Reading a Nanobody Interface, Swap by Swap

The surface this nanobody covers is a stretch of helix and loop, mixing charged and nonpolar side chains, on the CD-NTase-associated protein 12/Pycsar effector protein TIR domain-containing protein from an unclassified member of candidate division Zixibacteria.

Target sequence: MAKVFIIHSKGHFDKAMKLAAELEAQGHTVYVPLRDTDQTGTIDQICESNKKAMMGCDEVRVIWDGTSHGVIFDVGMAFALGKKIKTEYVNEKSIKDLIKGLGSN

Starting nanobody: QVQLVESGGGLVQAGGSLRLSCAASGFIESIRQSHWYRQAPGKEREWVAAIMTRTGEIHYADSVKGRFTISRDNAKNTVYLQMNSLKPEDTAVYYCNVYEKIEPLLFIQYWGQGTQVTVSS

Computed backbone of the complex, before any changes:
């Protein structure tokens, strides 16, 4: 049983929710930012809430879409927090760019 | 607190249509998201669709995209799921789920009792 934070863009909320349901069925606790953080706050408040949630998680799953600045920002935060990161990609070509940026080949 | 009542389920032949309703009552002004989920016997619960109350943003699971439509009637505090081109694999209990803002950046969830949809071949 783990606490899992899912990094995703708005355009891949469907994939985030599918992954969350699978993980929850396995007994994990899952944080999905578009679902679980109130998006009407200031940018700073949203980022702070996501940071606090991520700090409390055991691992981070990234739904990589190849382009989202918000996803890259959150991956940088996960890296800085020392979190175990596993990438779930939308496009197979995109995964190499993210992995390369984090020092994976 | 919020109470949810689903309706509109039933038995329908493949290719048919149904419209599910989720009527919200109680302290409804803080509802920010409405979702539909479904659960077939012996399977894990599956997320189906969501609508964001303030922005009107809509999201669907891949398995229903193009066939199902989520909508909201603000005057009736009711969320709908229009289900077209129904398939036997759509057979499930459908649940309404809402997220209520109760504090800055804090949500709680409410669930309905579910409504059965059965699609015969």
């Amino acid at each position: 049983m783990a606490k899992v934070f899912i990094i995703h863009s708005k355009g891949h909320f469907d994939k985030a929710m599918k992954l969350a349901a699978e993980l929850e069925a396995q007994g994990h606790t899952v944080y999905v930012p578009l679902r679980d953080t109130d998006q009407t706050g200031t940018i700073d408040q949203i980022c702070e809430s996501n940071k606090k949630a991520m700090m409390g998680c055991d691992e981070v799953r990234v739904i990589w879409d190849g382009t989202s600045h918000g996803v890259i920002f959150d991956v940088g935060m996960a890296f800085a927090l020392g979190k175990k990161i596993k990438t779930e990609y939308v496009n197979e070509k995109s995964i190499k760019d993210l992995i390369k940026g984090l020092g994976s080949n | 607190q919020v109470q949810l009542v689903e309706s509109g389920g039933g038995l329908v032949q493949a290719g048919g249509s149904l419209r599910l309703s989720c009527a919200a009552s109680g302290f409804i002004e803080s509802i920010r998201q409405s979702h539909w989920y479904r659960q077939a016997p012996g399977k894990e619960r599956e997320w189906v669709a969501a609508i964001m109350t303030r922005t009107g943003e809509i999201h669907y699971a891949d398995s229903v995209k193009g066939r199902f439509t989520i909508s909201r009637d603000n005057a009736k505090n009711t969320v709908y799921l229009q289900m077209n081109s129904l398939k036997p694999e759509d057979t499930a209990v459908y649940y309404c789920n809402v997220y209520e803002k109760i504090e800055p950046l804090l949500f709680i969830q409410y669930w309905g009792q579910g409504t059965q949809v059965t699609v015969s071949s």

All structures and binding outcomes here are computed, not measured. Numbering runs sequentially along each chain, without an antibody scheme. Target residues are always marked as such; all others belong to the binder, whose variable loops are CDR1, CDR2 and CDR3. Each trial is compared with the parent sequence, the best design so far, and only improvements carry forward.

Trial 1. Problem: In CDR1, Gln33 hydrogen-bonds to the backbone of target Leu34 and Arg35; in CDR3, Leu105 touches target Ser49. Does the Gln33Glu/Leu105Lys variant hold the target more tightly? Solution: Seemingly not; its predicted grip loosens greatly. No reliable pose emerges, so a penalty for burying new charges is only a guess.

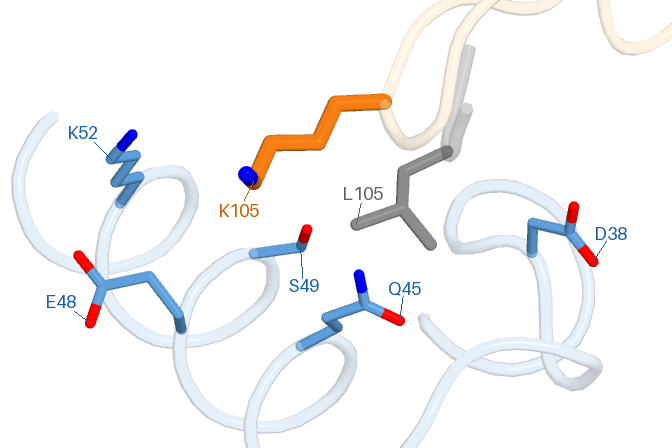
Leu105Lys, overlaid on the earlier pose near target Ser49 and Lys52, with the old side chain gray, the new orange and target residues blue. Only one of the repeated predictions is pictured each time, with dashes for its possible hydrogen bonds; the discussion ignores those that don't recur across predictions.

Trial 2. Problem: Arg54 in CDR2 touches target Thr40, and Tyr99 in CDR3 hydrogen-bonds to target Arg35. Does Arg54Glu/Tyr99Asp weaken binding? Solution: No, predicted binding looks unaffected. Asp99 loses contact, while Glu54 bonds to the backbone of target Gln39 but sits near the like-charged target Asp38. Gains and losses may cancel.

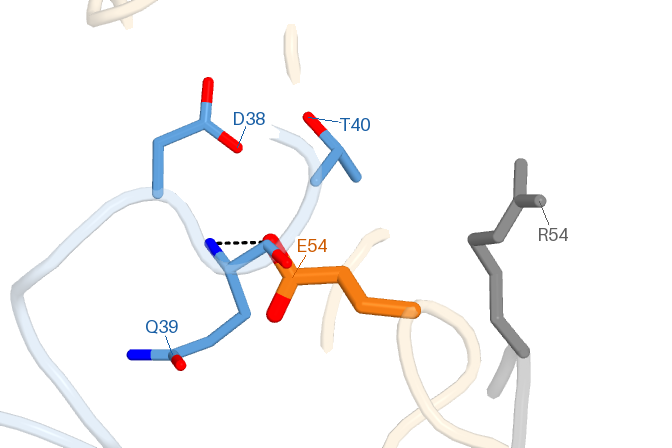
Arg54Glu beside target Asp38, Gln39 and Thr40.

Trial 3. Problem: Gln33 bonds to the target backbone, and Leu105 meets target Ser49. How does binding shift, if at all, with Gln33Asp/Leu105Asn? Solution: The prediction shifts downward. Asp33 only grazes target Leu34 and Arg35, and Asn105 has no stable partner. Either loss could be responsible.

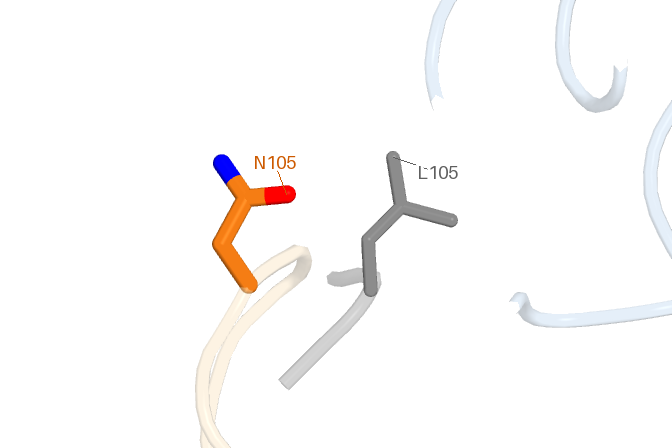
Leu105Asn, with the old binder overlaid on the new pose and no target residue close enough to draw.

Trial 4. Problem: Gln33 lies against target Arg35, while Pro104 in CDR3 makes no lasting contact. Does Gln33Trp/Pro104Ile hold on more tightly? Solution: Seemingly yes, by a large predicted margin, and it becomes the parent sequence. The pose shifts. Trp33 nestles against target Phe13, Leu34 and Arg35, keeping one backbone hydrogen bond, and Ile104 reaches target Lys52 and Ala53. Added nonpolar burial probably helps, though neither swap can be credited alone.

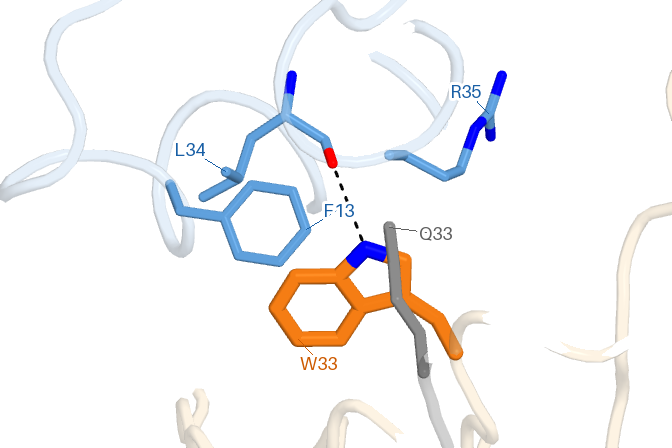
Gln33Trp beside target Phe13, Leu34 and Arg35.

Trial 5. Problem: Glu57 in CDR2 forms a salt bridge with target Lys10, and Ile104 rests on target Lys52 and Ala53. Does Glu57Ser/Ile104Asn weaken binding? Solution: Yes, greatly, in the prediction. Ser57 loses the bridge and polar Asn104 only skims the surface, plausibly loosening two separate footholds.

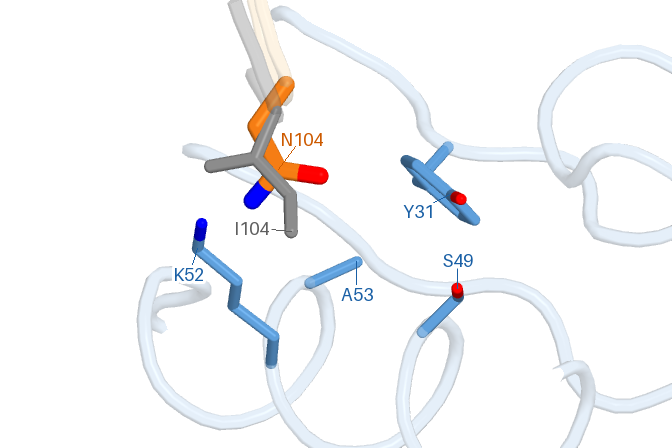
Ile104Asn beside target Tyr31, Lys52 and Ala53.

Trial 6. Problem: Gln109 in CDR3 just brushes target Glu24. How does binding shift with Gln109Asn? Solution: As modelled, it hardly shifts. The shorter Asn109 loses contact, and Tyr99 drops a hydrogen bond to target Glu24, suggesting neither interaction is essential.

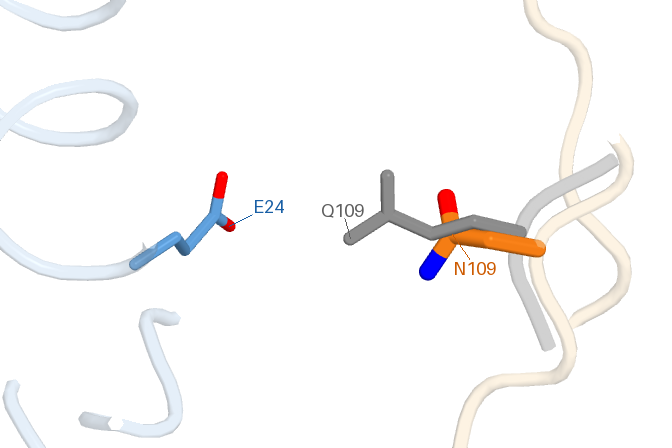
Gln109Asn beside target Glu24.

Trial 7. Problem: Tyr99 hydrogen-bonds to target Glu24 and Arg35; Phe107 in CDR3 covers target Thr29, Tyr31 and Asp36. Does Tyr99Gly/Phe107Tyr grip more tightly? Solution: Seemingly not; its predicted grip stays similar. Gly99 loses contact and Tyr107 lies against target Arg35 and Asp36. New contacts from Ile104, Leu105 and Gln109 may compensate.

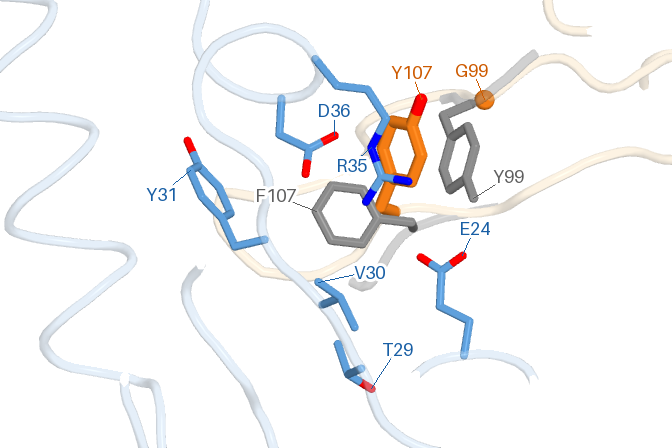
Tyr99Gly/Phe107Tyr beside target Glu24, Tyr31, Arg35 and Asp36.

Trial 8. Problem: Phe107 spreads its ring over target Thr29, Tyr31 and Asp36. Does Phe107Ser weaken binding? Solution: No, computed binding looks unaffected. Ser107 merely grazes target Asp36, while Leu105 picks up target Ala53. The ring appears dispensable despite its contacts.

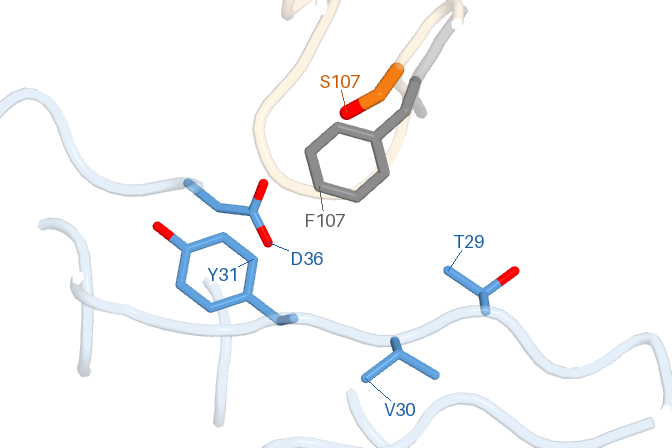
Phe107Ser beside target Thr29, Tyr31 and Asp36.

Trial 9. Problem: Tyr99 spans target Glu24 and Arg35. How does binding shift with Tyr99Thr? Solution: It shifts downward in the prediction. Thr99 holds neither partner, and Phe107 leaves target Thr29. Shortening this side chain may be costly unless other contacts compensate, as they perhaps do in trial 7.

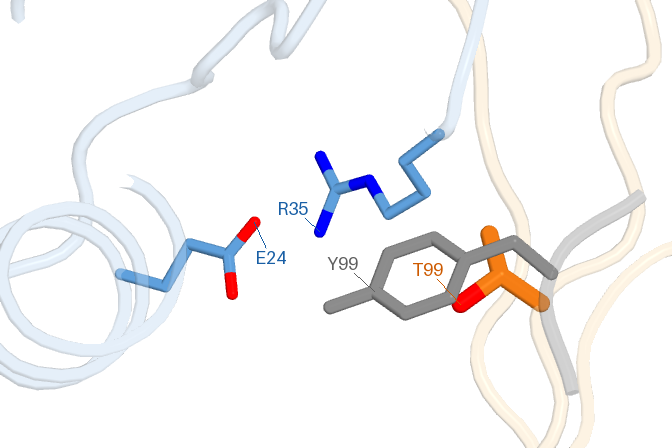
Tyr99Thr beside target Glu24 and Arg35.

Trial 10. Problem: Glu57 pairs with target Lys10, and Ile104 meets target Lys52 and Ala53. Does Glu57Gln/Ile104Leu hold on more tightly? Solution: Seemingly not; its modelled grip loosens sharply. Leu104 keeps both contacts, whereas neutral Gln57 loses the salt bridge and only brushes target Leu34. That points toward the bridge, although leucine's different shape could also matter.

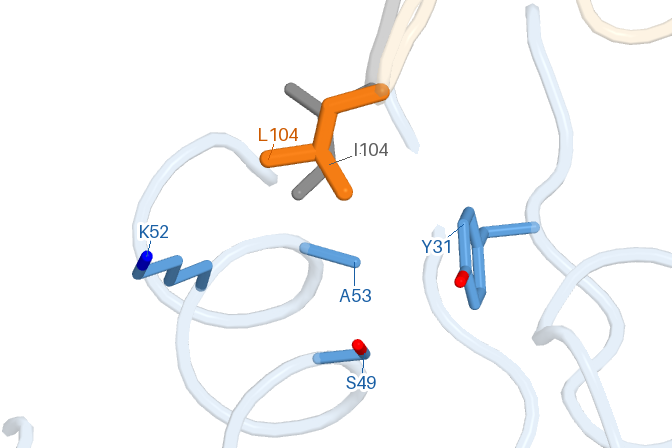
Ile104Leu beside target Tyr31, Lys52 and Ala53.

Trial 11. Problem: In CDR1, Arg32 bonds to the backbone of target Arg35, and His35 touches target Met17 and Arg35. Does Arg32Glu/His35Phe weaken binding? Solution: Yes, predicted binding falls steeply. Phe35 retains both neighbours, but Glu32 sits near target Asp38. Repulsion between the acids is plausible, though the larger ring may contribute.

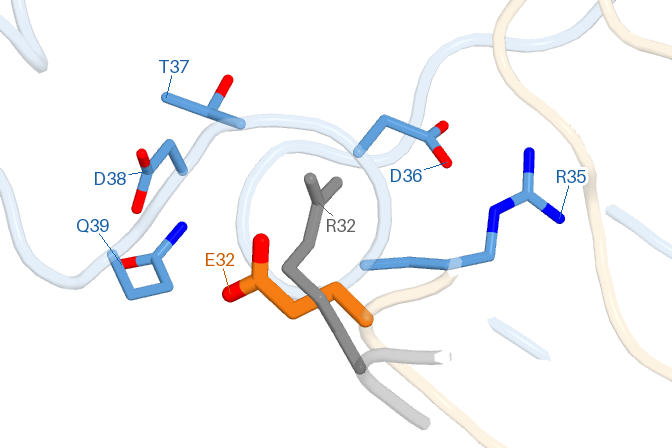
Arg32Glu beside target Arg35 through Gln39.

Trial 12. Problem: Tyr99 bonds to target Glu24 and Arg35, and Lys101 in CDR3 to the backbone of target Asp36. How does binding shift with Tyr99Asp/Lys101Asp? Solution: The prediction shifts far downward. There is no dependable pose to inspect, but two added acids may be repelled by this acid-rich patch.

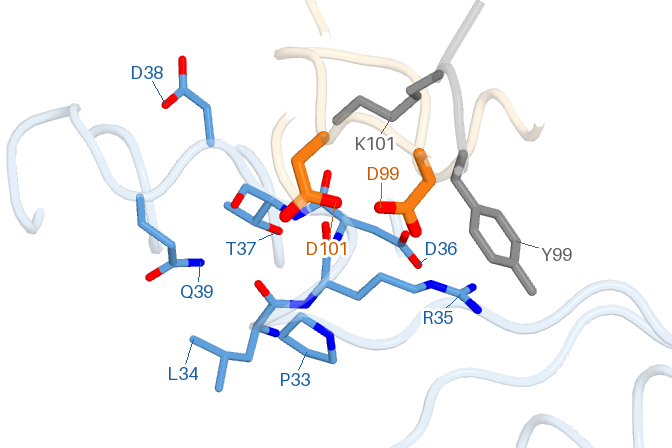
Tyr99Asp/Lys101Asp, overlaid on the earlier pose beside target Pro33 through Gln39.

Trial 13. Problem: Ser34 in CDR1 has no consistent target contact. Does Ser34Met grip more tightly? Solution: Seemingly yes; predicted binding improves, and the swap joins the parent sequence. Met34 also stays off the target, so contacts do not explain the gain. It might support the loop from within.

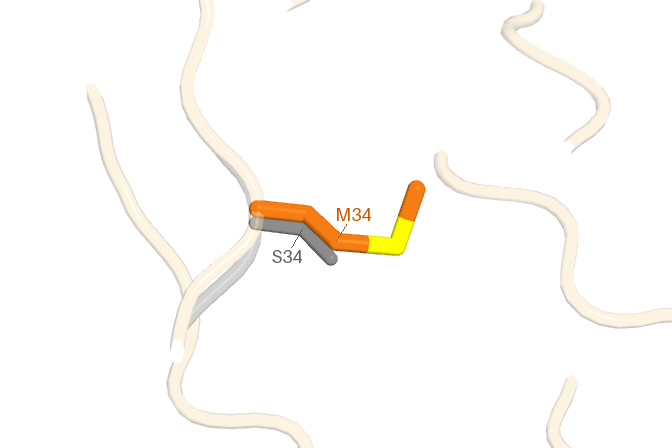
Ser34Met, with no target residue close enough to draw.

Trial 14. Problem: His35 leans on target Met17 and Arg35. Does His35Asp weaken binding? Solution: Yes, severely, as modelled. Asp35 scarcely reaches target Met17 and forms no salt bridge with target Arg35. A small acid is probably a poor substitute for a ring in this space.

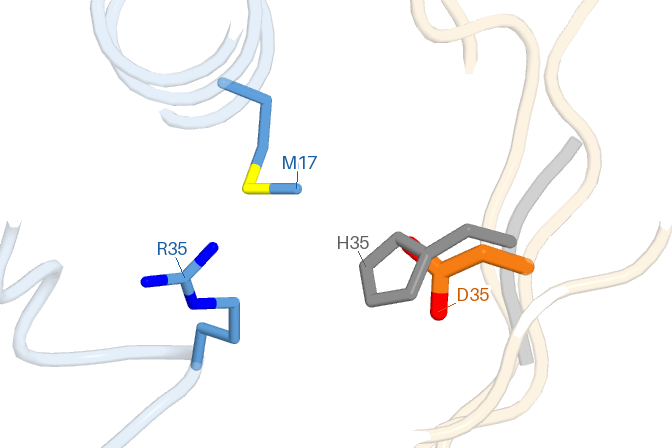
His35Asp beside target Met17 and Arg35.

Trial 15. Problem: Arg32 now rests on target Asp38, and Lys101 bonds to the backbone of target Asp36. How does binding shift with Arg32Leu/Lys101Arg? Solution: The prediction stays about level. Leu32 touches target Asp36 and Asp38, while Arg101 keeps the backbone bond and adds one to target Tyr31. Arginine seems able to fill lysine's role.

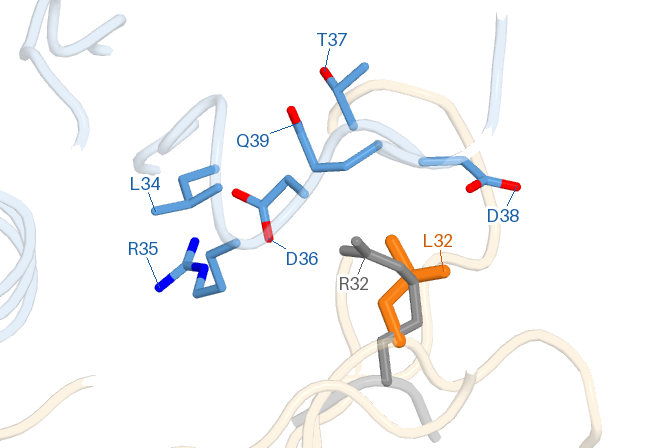
Arg32Leu beside target Leu34 through Gln39.

Trial 16. Problem: Tyr99 bonds to target Glu24 and Arg35; Phe107 covers target Thr29, Tyr31 and Asp36. Does Tyr99Trp/Phe107Gln hold on more tightly? Solution: Seemingly not; its computed grip is far looser. Trp99 touches both partners without hydrogen bonds, Gln107 bonds to target Asp36, and Leu105 leaves target Cys57. Since serine is tolerated at 107, tryptophan's bulk is the likelier cause, though it is not tested alone.

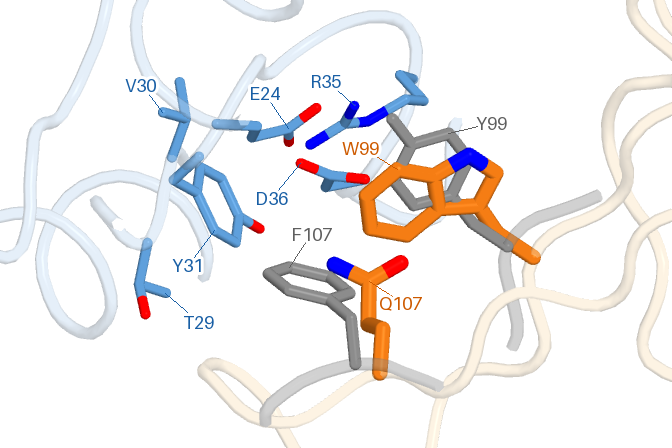
Tyr99Trp/Phe107Gln beside target Glu24, Tyr31, Arg35 and Asp36.

Trial 17. Problem: Tyr99 links target Glu24 and Arg35, while Glu103 in CDR3 has no stable target partner. Does Tyr99Arg/Glu103Gly weaken binding? Solution: No, it strengthens predicted binding, and both swaps enter the parent sequence. Arg99 forms salt bridges with target Glu24 and Asp36, which may outweigh its closeness to target Arg35. Gly103 makes no lasting contact, but could help by removing charge or freeing the loop.

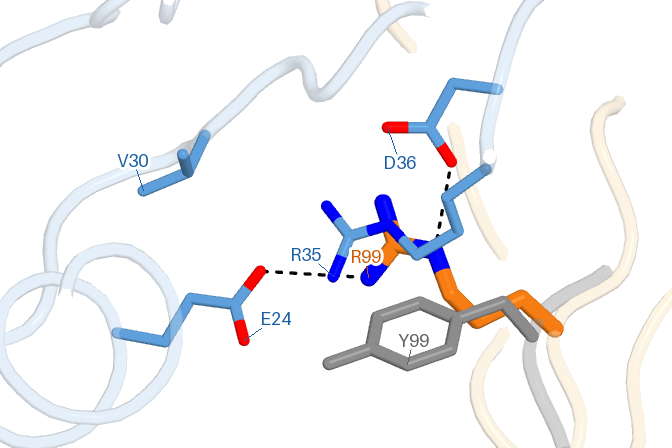
Tyr99Arg beside target Glu24, Arg35 and Asp36.

Trial 18. Problem: Arg32 contacts target Thr37 and Asp38; Lys101 bonds to target Tyr31 and Asp36. How does binding shift with Arg32Tyr/Lys101Glu? Solution: Modelled binding shifts downward. The pose moves: Tyr32 lies along target Asp36 through Asp38, Glu101 only grazes target Asp36, and His35 loses its contacts. Reversing the charge at 101 is a reasonable suspect.

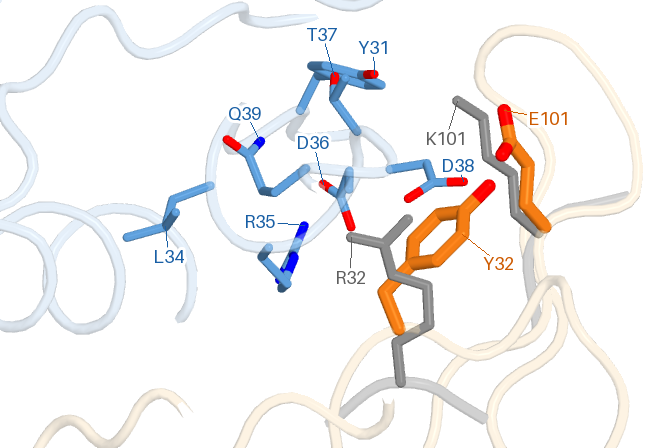
Arg32Tyr/Lys101Glu beside target Tyr31, Asp36, Thr37 and Asp38.

Trial 19. Problem: Arg32 bonds to the backbone of target Thr37, and Arg99 bridges target Glu24 and Asp36. Does Arg32Gly/Arg99His grip more tightly? Solution: Seemingly not; its predicted grip stays similar. Gly32 loses contact, while His99 hydrogen-bonds to target Arg35 and Asp36. Those bonds, with less charge repulsion, may offset the lost bridges.

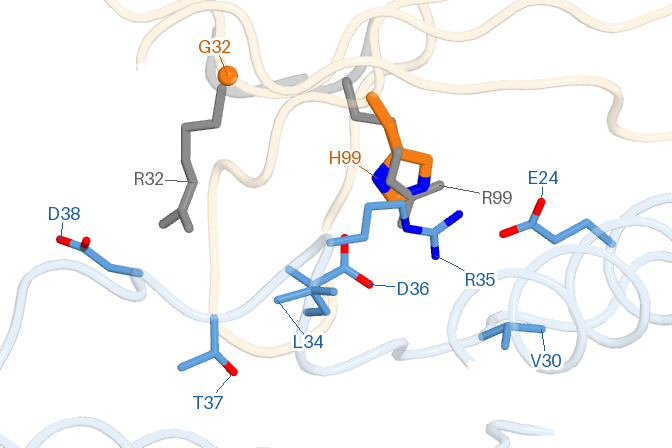
Arg32Gly/Arg99His beside target Glu24, Arg35, Asp36 and Thr37.

The best design is the one from trial 17, carrying Gln33Trp/Ser34Met/Tyr99Arg/Glu103Gly/Pro104Ile. It is predicted to bind far better than the starting nanobody, with a confidently modelled interface.

Final sequence: QVQLVESGGGLVQAGGSLRLSCAASGFIESIRWMHWYRQAPGKEREWVAAIMTRTGEIHYADSVKGRFTISRDNAKNTVYLQMNSLKPEDTAVYYCNVREKIGILLFIQYWGQGTQVTVSS

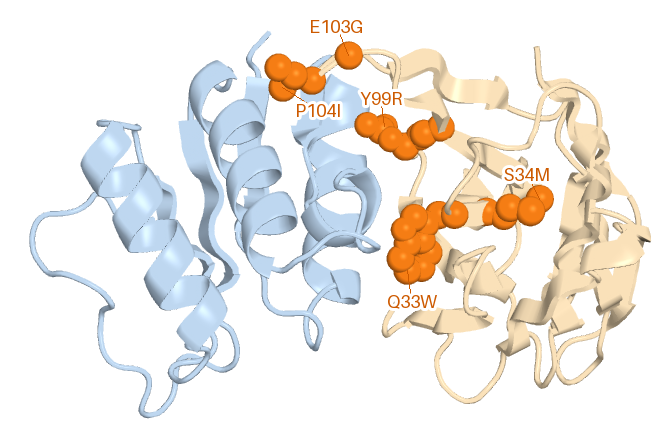
The whole final complex, with the target pale blue, the binder pale orange and side chains that differ from the start as orange spheres.

What does this target want from a binder? The predictions favor a large aromatic at 33, against target Phe13, Leu34 and Arg35, together with isoleucine at 104, against target Lys52 and Ala53. They favor keeping His35 on target Met17 and, judging from paired swaps, Glu57 opposite target Lys10 and a positive side chain at 101 beside target Asp36. Position 99 does best with a polar side chain that reaches the charged patch, arginine or histidine, both modelled alongside Gly103. Methionine at 34 helps without steady target contact, while positions 32, 107 and 109 tolerate some variety.

The predictions disfavor aspartate at 35 and threonine at 99. Acids at 32, 33 or 101, tryptophan at 99 and polar replacements for Ile104 or Leu105 also look best avoided, although each is tested only alongside another swap.